Researcher: Which surface of the target does the binder cover?

Modeller: The target is a GGDEF domain-containing protein from Pseudomonadota. The binder's second and third helices lie across a target helix, the neighbouring strands and nearby loops. All structures and binding effects here are model predictions, and experiments might show something different.

Researcher: The target sequence is: KERQHRLERMAYYDTLTQLPNRVLFADRLRIGLAQARRTGKLLAVCYLDLDDFKPINDIYGHSAGDRLLIEVAVRLADAIRGGDTVARLGGDEFALLLGELDNANEWGPALERVFGAMERPFGIEGQAVAISASVGVTLFPLDDSDPEALLTHADQAMYVAKRKGRNRFQLFDAESGRYAAAGLKSGSF

The starting minibinder is: ESMTLEELRELVEELYKEVDDDRPRTKSMLEMFIDIVDVALEKGSSNGEAIIEFIMSILRSMFRR

Co-folded model of the target and the binder:
């Protein structure tokens, strides 16, 4: 039983942060999307990347970077409630699966709480360190794609957020995504 | 007596004008809301009520009513 519980944790949870991993996130996204299709409710998929995380490792060492990731995970987990999911996908990348009003609390949506939690500085080696995040968002059913595509679209939008100056949200835009993926041109009539 | 997507768009634009330029996360969130509303208007409003509830929930939290 102890061995079986350990194997389950390794299969579905990130060992550093104990958040759901990519496998568990994908499973919850598949289930959540199927439910959203049946009920007509909204579902948000978010891809979050910490801005300038590598310099933290370079300045304070990898042990401090790991402690920062653990603290980020705690703050993200505290910011979501109900049927929402936060996962670490690897490195400094996190994903969020946000149910709509039926799974939210009356205090507000997880996105506002996530950025509020990130505003508090992090204590690293006795120093208060500010770190921000870039977030790509796609919203089902405005983006009516399968689970794998939804996560990819959120990732693409996150990349656009970084290019626009970091520390911001970006909604996935299918028209921009088509042009960017094609790599052929920008702007035309 | 429900709010419309057009009325929501106007509210978000007013909030955007009031937010200082040194708050880029807040500004980008409001821009995202305008984009969501514009997509919903282009596609028709089958999801309009849900979108309004989603965005208003966030705005109430951000601005405390």
């Amino acid at each position: 039983k102890e061995r079986q519980h350990r194997l389950e944790r390794m299969a579905y949870y990130d060992t550093l942060t104990q958040l759901p991993n990519r496998v568990l996130f994908a499973d919850r996204l598949r289930i959540g999307l199927a439910q959203a299709r049946r009920t007509g409710k909204l579902l948000a998929v978010c891809y979050l990347d910490l801005d300038d995380f590598k310099p933290i490792n370079d300045i304070y060492g990898h042990s401090a970077g790991d402690r920062l990731l653990i603290e980020v995970a705690v703050r993200l987990a505290d910011a979501i409630r109900g049927g929402d999911t936060v996962a670490r996908l690897g490195g400094d990348e996190f994903a969020l699966l946000l149910g709509e009003l039926d799974n939210a609390n009356e205090w507000g949506p997880a996105l506002e709480r996530v950025f509020g939690a990130m505003e508090r500085p992090f204590g690293i080696e006795g120093q208060a360190v500010a770190i921000s995040a870039s977030v790509g968002v796609t919203l089902f059913p405005l983006d009516d794609s399968d689970p794998e595509a939804l996560l990819t679209h959120a990732d693409q939008a996150m990349y656009v957020a970084k290019r626009k100056g970091r520390n911001r949200f970006q909604l996935f835009d299918a028209e921009s995504g088509r042009y960017a993926a094609a790599g052929l041109k920008s702007g035309s009539f | 007596e429900s709010m419309t997507l057009e009325e929501l768009r106007e509210l978000v634009e007013e909030l955007y004008k009031e937010v200082d330029d040194d708050r880029p996360r807040t500004k980008s969130m409001l821009e995202m809301f305008i984009d969501i509303v514009d997509v919903a208007l282009e596609k028709g409003s089958s999801n309009g009520e849900a979108i309004i509830e989603f965005i208003m929930s966030i705005l109430r939290s951000m601005f405390r009513r």

The best design so far serves as our reference. Should E53D go into the binder in this round?

Modeller: Optional; predicted binding seems unaffected. The binder's E53 sits on helix 3 near a like charge, the target's E100. The shorter aspartate makes no steady contact, and losing that proximity brings no evident gain. The reference keeps E53.

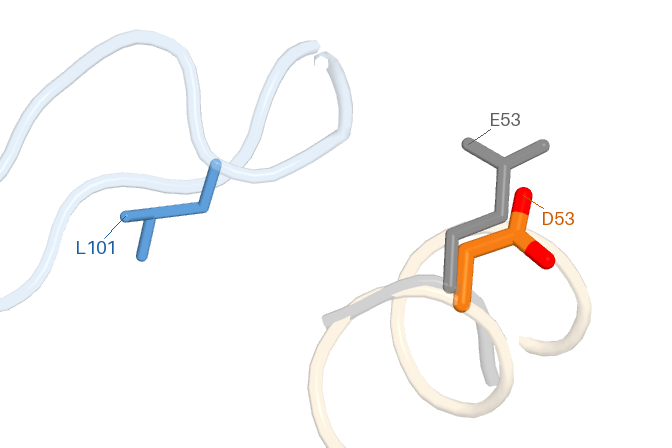
E53D near the target's L101, with the old side chain gray, the new one orange and target residues blue. The close-ups each come from a single predicted structure, whose polar contacts are dashed; some don't hold up in repeat predictions, and the text doesn't count them.

Researcher: Would F54M help or hurt the interaction?

Modeller: Help, and greatly, in the prediction. On helix 3, phenylalanine touches only the target's L42, while methionine also reaches W107 and L139. The binder's I58 gains contact with the target's W107 too. A flexible chain probably fits this hydrophobic patch better than a rigid ring. F54M enters the reference.

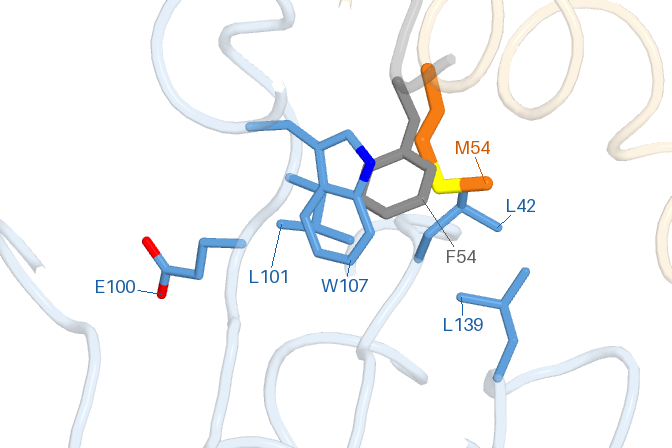
F54M with the target's L42, W107 and L139.

Researcher: Does binding get worse or better with I36W and R64Y?

Modeller: Much worse, most likely; the model cannot place this variant reliably. In the reference, I36 on helix 2 rests against the target's L139 and L171, while R64, in the tail, has no steady partner. Tryptophan may be too bulky there, though the pair doesn't isolate it. Neither is kept.

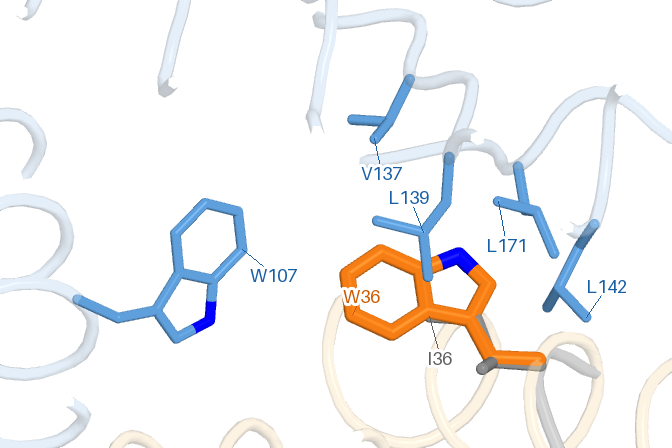
I36W, overlaid on the earlier design's pose, with the target's W107, L139 and L171.

Researcher: Should we take up I58T?

Modeller: Optional; computed binding is about the same. This helix 3 position trades the target's W107 for P109 and still touches G108. Meanwhile the binder's M32 and I36 pick up W107, perhaps compensating. I58 stays.

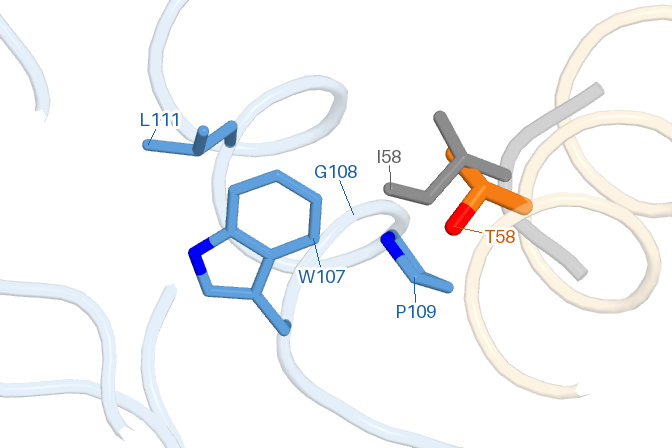
I58T with the target's W107, G108 and P109.

Researcher: Would S28K with I58Q help or hurt?

Modeller: Hurt badly, by prediction, leaving no dependable pose. In the reference, S28 on helix 2 nestles against the target's R168 and F169 and hydrogen-bonds to the F169 backbone, while I58 meets W107 and G108. Lysine might crowd the strand, or glutamine might suit its nonpolar surroundings poorly. Both are dropped.

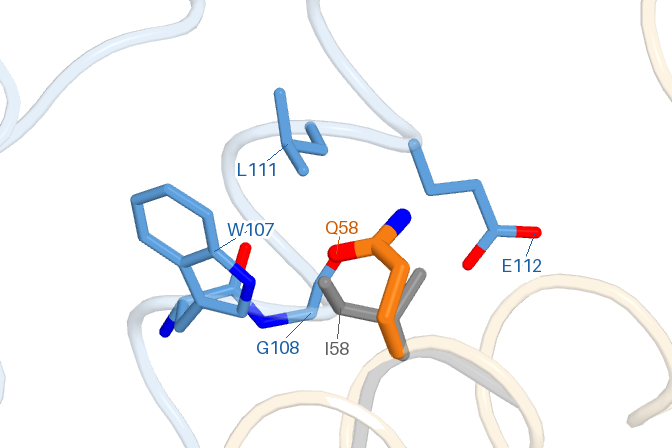
I58Q, overlaid on the earlier design's pose, with the target's W107, G108 and L111.

Researcher: Is binding worse or better with S61Y?

Modeller: Better, most likely. The serine on helix 3 hydrogen-bonds to the target's E112, whereas tyrosine lies against both P109 and E112. Covering more of the target helix seems worth the lost bond. S61Y joins the reference.

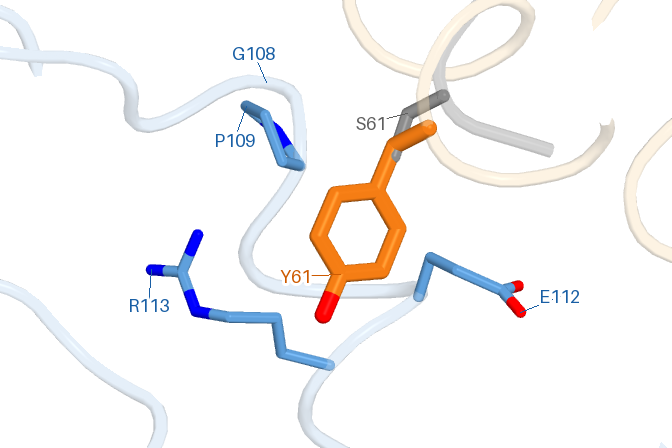
S61Y with the target's P109, E112 and R113.

Researcher: Should I36L go in this round?

Modeller: No; it seems to undermine predicted binding. Leucine touches the target's L139 and L171 just as isoleucine does, so the contacts don't explain the loss. Isoleucine's branching may simply fit better, and it stays.

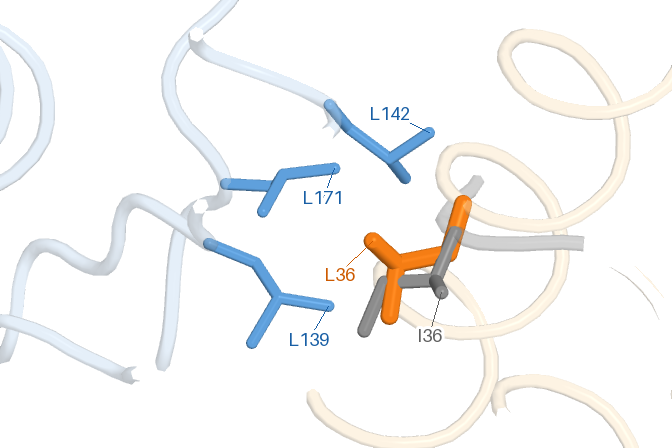
I36L with the target's L139, L142 and L171.

Researcher: Would N47F help or hurt?

Modeller: Hurt, the model suggests. N47, in the loop between binder helices 2 and 3, touches the target's P141 and hydrogen-bonds to its G40 backbone. Phenylalanine spreads over G40, L42 and P141 but cannot form that bond, which may matter more than the added surface. N47 remains.

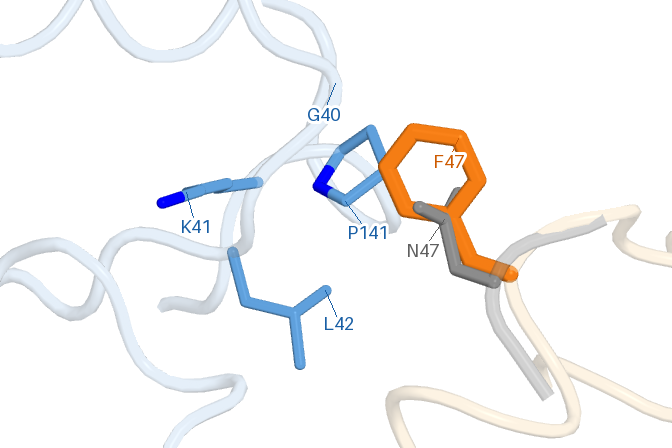
N47F with the target's G40, L42 and P141.

Researcher: What happens to binding with R25A, D35Y, N47Q and I58F?

Modeller: It most likely gets far worse. On helix 2, alanine gives up R25's salt bridge to the target's E119, and Q47 lacks the bond to the target's G40. The binder's E31 also loses its salt bridge with the target's R168. Y35 gains a hydrogen bond to the target's D173, and F58 moves from the target's G108 to L111. The lost polar links may outweigh these gains, but no substitution can be singled out. None is kept.

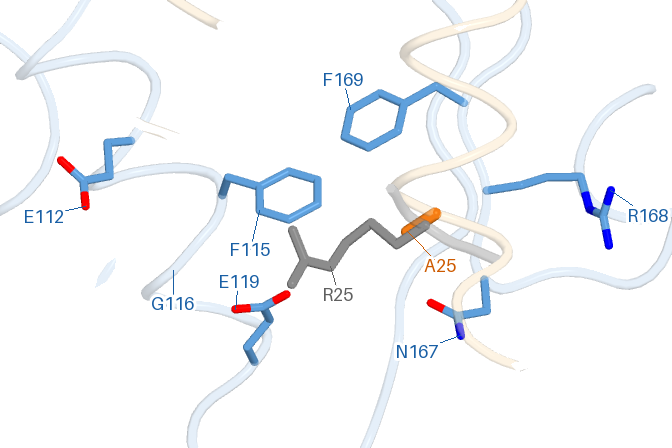
R25A with the target's F115, E119 and N167.

Researcher: Should we adopt D20P and D22S?

Modeller: No; they seem to weaken modelled binding. Both lie in the loop before helix 2 and have no steady target contact before or after. The binder's N47 loses its bond to the target's G40, so an indirect effect on shape is possible, but the cause is unclear. The reference stands.

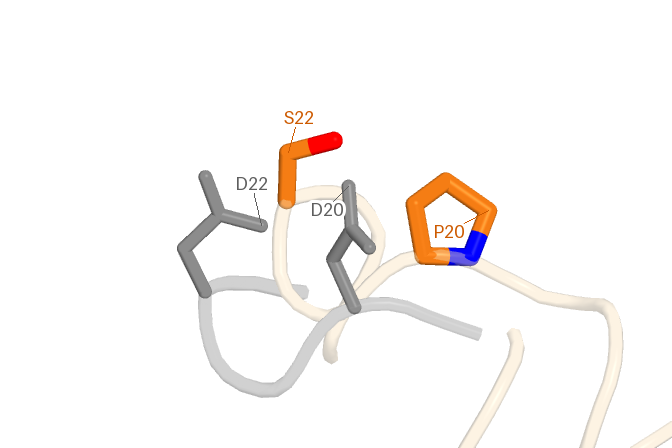
D20P and D22S, with no target residue close enough to be drawn.

Researcher: Would S28L help or hurt?

Modeller: Hurt severely, in the prediction, with no trustworthy placement on the target. Serine sits against the target's R168 and bonds to the F169 backbone. Leucine is bulkier and has no hydroxyl. Since it is the only substitution, position 28 itself appears sensitive, and serine stays.

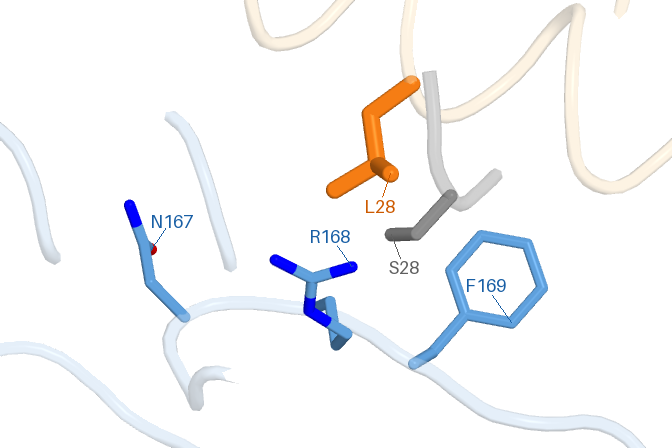
S28L, beside the target's N167, R168 and F169.

Researcher: Is binding worse or better with A50L, S57Q, Y61F and M62V?

Modeller: Worse, most likely. All are on helix 3. L50 and V62 keep their predecessors' target partners, L42 and E112 respectively. Q57 adds a hydrogen bond to the target's N105 backbone, while F61 keeps the target's E112 but loses P109. That loss could contribute, though it isn't isolated. The set is discarded.

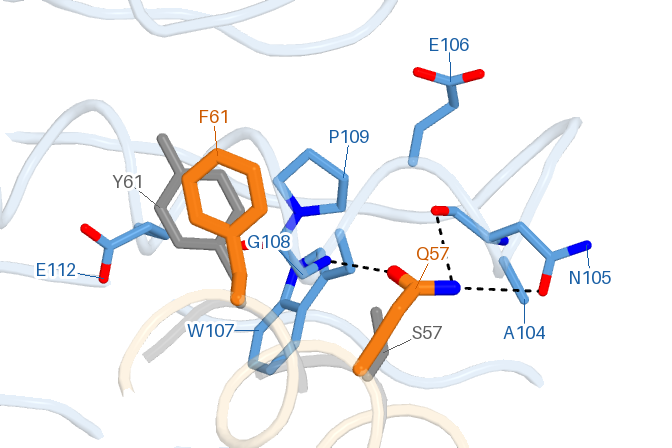
S57Q and Y61F with the target's N105, P109 and E112.

Researcher: Should V39L and E42R go in this round?

Modeller: Yes; they seem to boost predicted binding, and both enter the reference. On helix 2, L39 keeps valine's contact with the target's L142, which the binder's A40 and K43 now touch too. The binder's E42 has no steady partner, but arginine forms salt bridges with the target's D173 and E175. A positive charge plausibly suits that acidic loop, although the credit belongs to the pair.

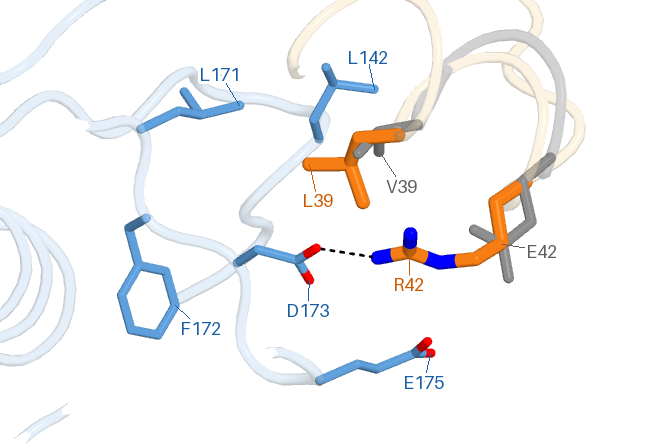
V39L and E42R with the target's L142, D173 and E175.

Researcher: Would S28R with N47Q help or hurt?

Modeller: Hurt a great deal, the model predicts. R28 forms a salt bridge with the target's E119 but gives up serine's hold on R168 and F169. The binder's M29, E31 and M32 lose strand contacts too, while Q47 still touches the target's P141. As with lysine and leucine, a large residue at 28 probably pushes helix 2 off the strand. Neither is kept.

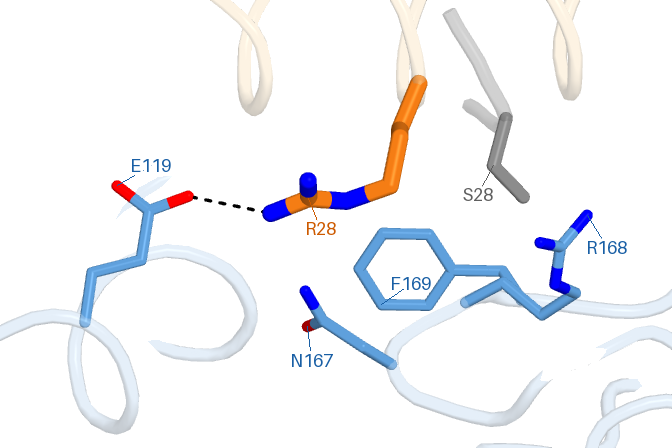
S28R with the target's E119, R168 and F169.

Researcher: Does binding get worse or better with P24V, E31W, I58L and R60A?

Modeller: Worse, most likely. On helix 2, V24 reaches the target's R168, but W31 loses glutamate's salt bridge to that residue and finds no replacement. On helix 3, L58 gains the target's G108, and A60 drops a glancing contact with the target's N105. The missing salt bridge is a plausible cause, though unproven. The reference is unchanged.

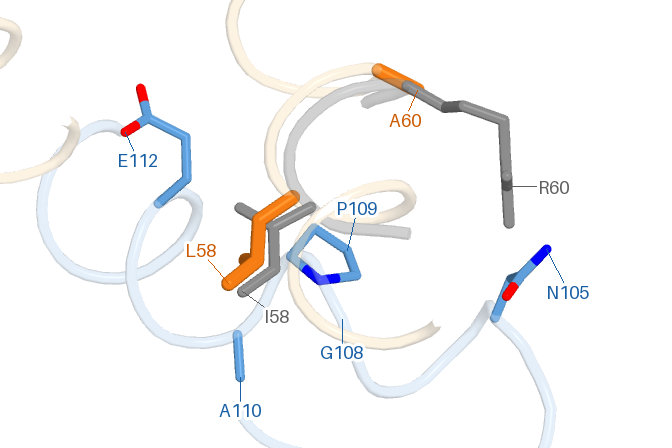
I58L and R60A with the target's N105, G108 and P109.

Researcher: Should we take up R25H, M32F, D35Q and A50E?

Modeller: Yes; together they seem to strengthen predicted binding. H25 stays against the target's F115 and replaces the salt bridge to E119 with a hydrogen bond. F32 extends methionine's coverage of the target's V137 and F169 to Q170 and L171. Q35 adds hydrogen bonds to the target's Q170 and L171 backbone, and E50 adds one to the target's L42 backbone. These gains may collectively offset S28 losing its strand contacts. This becomes the reference.

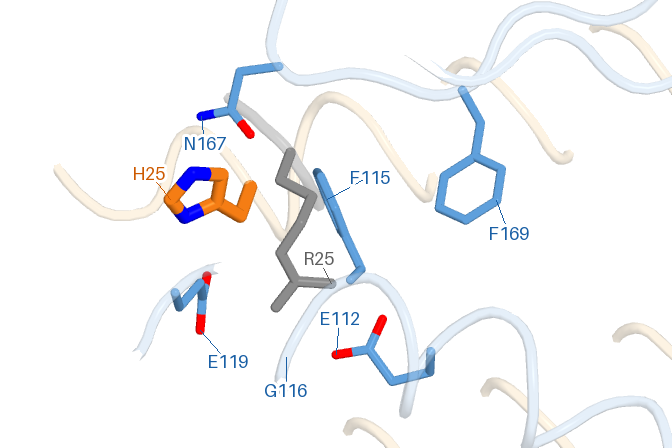
R25H with the target's F115, E119 and N167.

Researcher: Would H25K, F32L, A40M and S57P help or hurt?

Modeller: Hurt sharply, by prediction. K25 loses the hydrogen bond to the target's E119, and L32 no longer reaches the target's V137 or Q170. M40 touches the target's L142, as alanine does. P57 loses serine's contacts with the target's N105 and P109, and proline may distort helix 3. The binder's S28 regains its backbone bond, evidently without rescuing the set. The blame can't be divided, and none is kept.

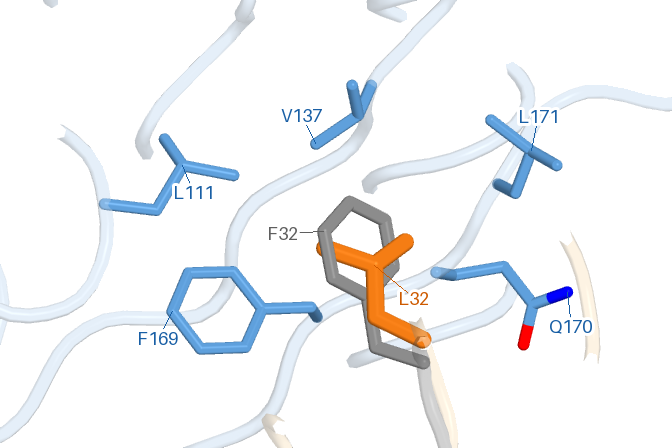
F32L with the target's V137, F169 and L171.

Researcher: Which design is best overall?

Modeller: The one carrying R25H, M32F, D35Q, V39L, E42R, A50E, F54M and S61Y. It is predicted to bind far better than the start, with a confidently modelled interface.

Its sequence is: ESMTLEELRELVEELYKEVDDDRPHTKSMLEFFIQIVDLALRKGSSNGEEIIEMIMSILRYMFRR

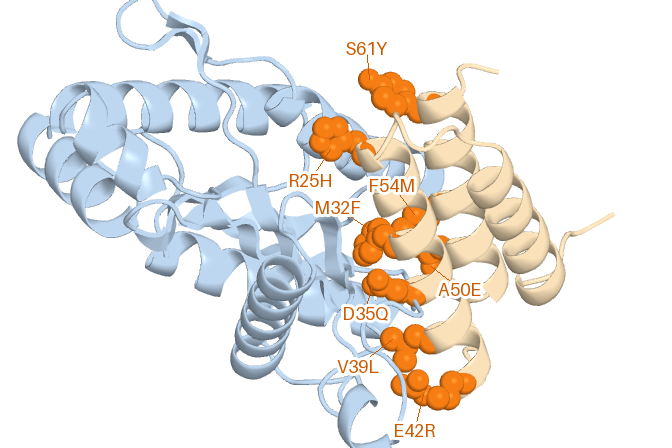
The final complex, with the target pale blue, the binder pale orange and side chains that differ from the start as orange spheres.

Researcher: What does this target want from a binder?

Modeller: The predictions favor a closely fitted hydrophobic centre. The clearest single gains are flexible methionine at binder position 54, by the target's W107, and tyrosine at 61, over its P109 and E112. Isoleucine is preferred at 36, against the target's L139 and L171. Phenylalanine at 32 and leucine at 39 extend that packing, though each is supported only in combination.

Around the centre, the favored design matches polar groups to target partners: binder H25 to E119, E31 to R168, Q35 to Q170 and R42 to D173, with N47 and E50 bonding to the backbone at G40 and L42. These too rest mostly on combined substitutions.

Above all, the predictions favor keeping position 28 small, since every larger residue tried there accompanies a steep decline. They also argue against leucine at 36 and phenylalanine at 47 and, less certainly, against tryptophan at 36, proline within helix 3 and altering the loop before helix 2.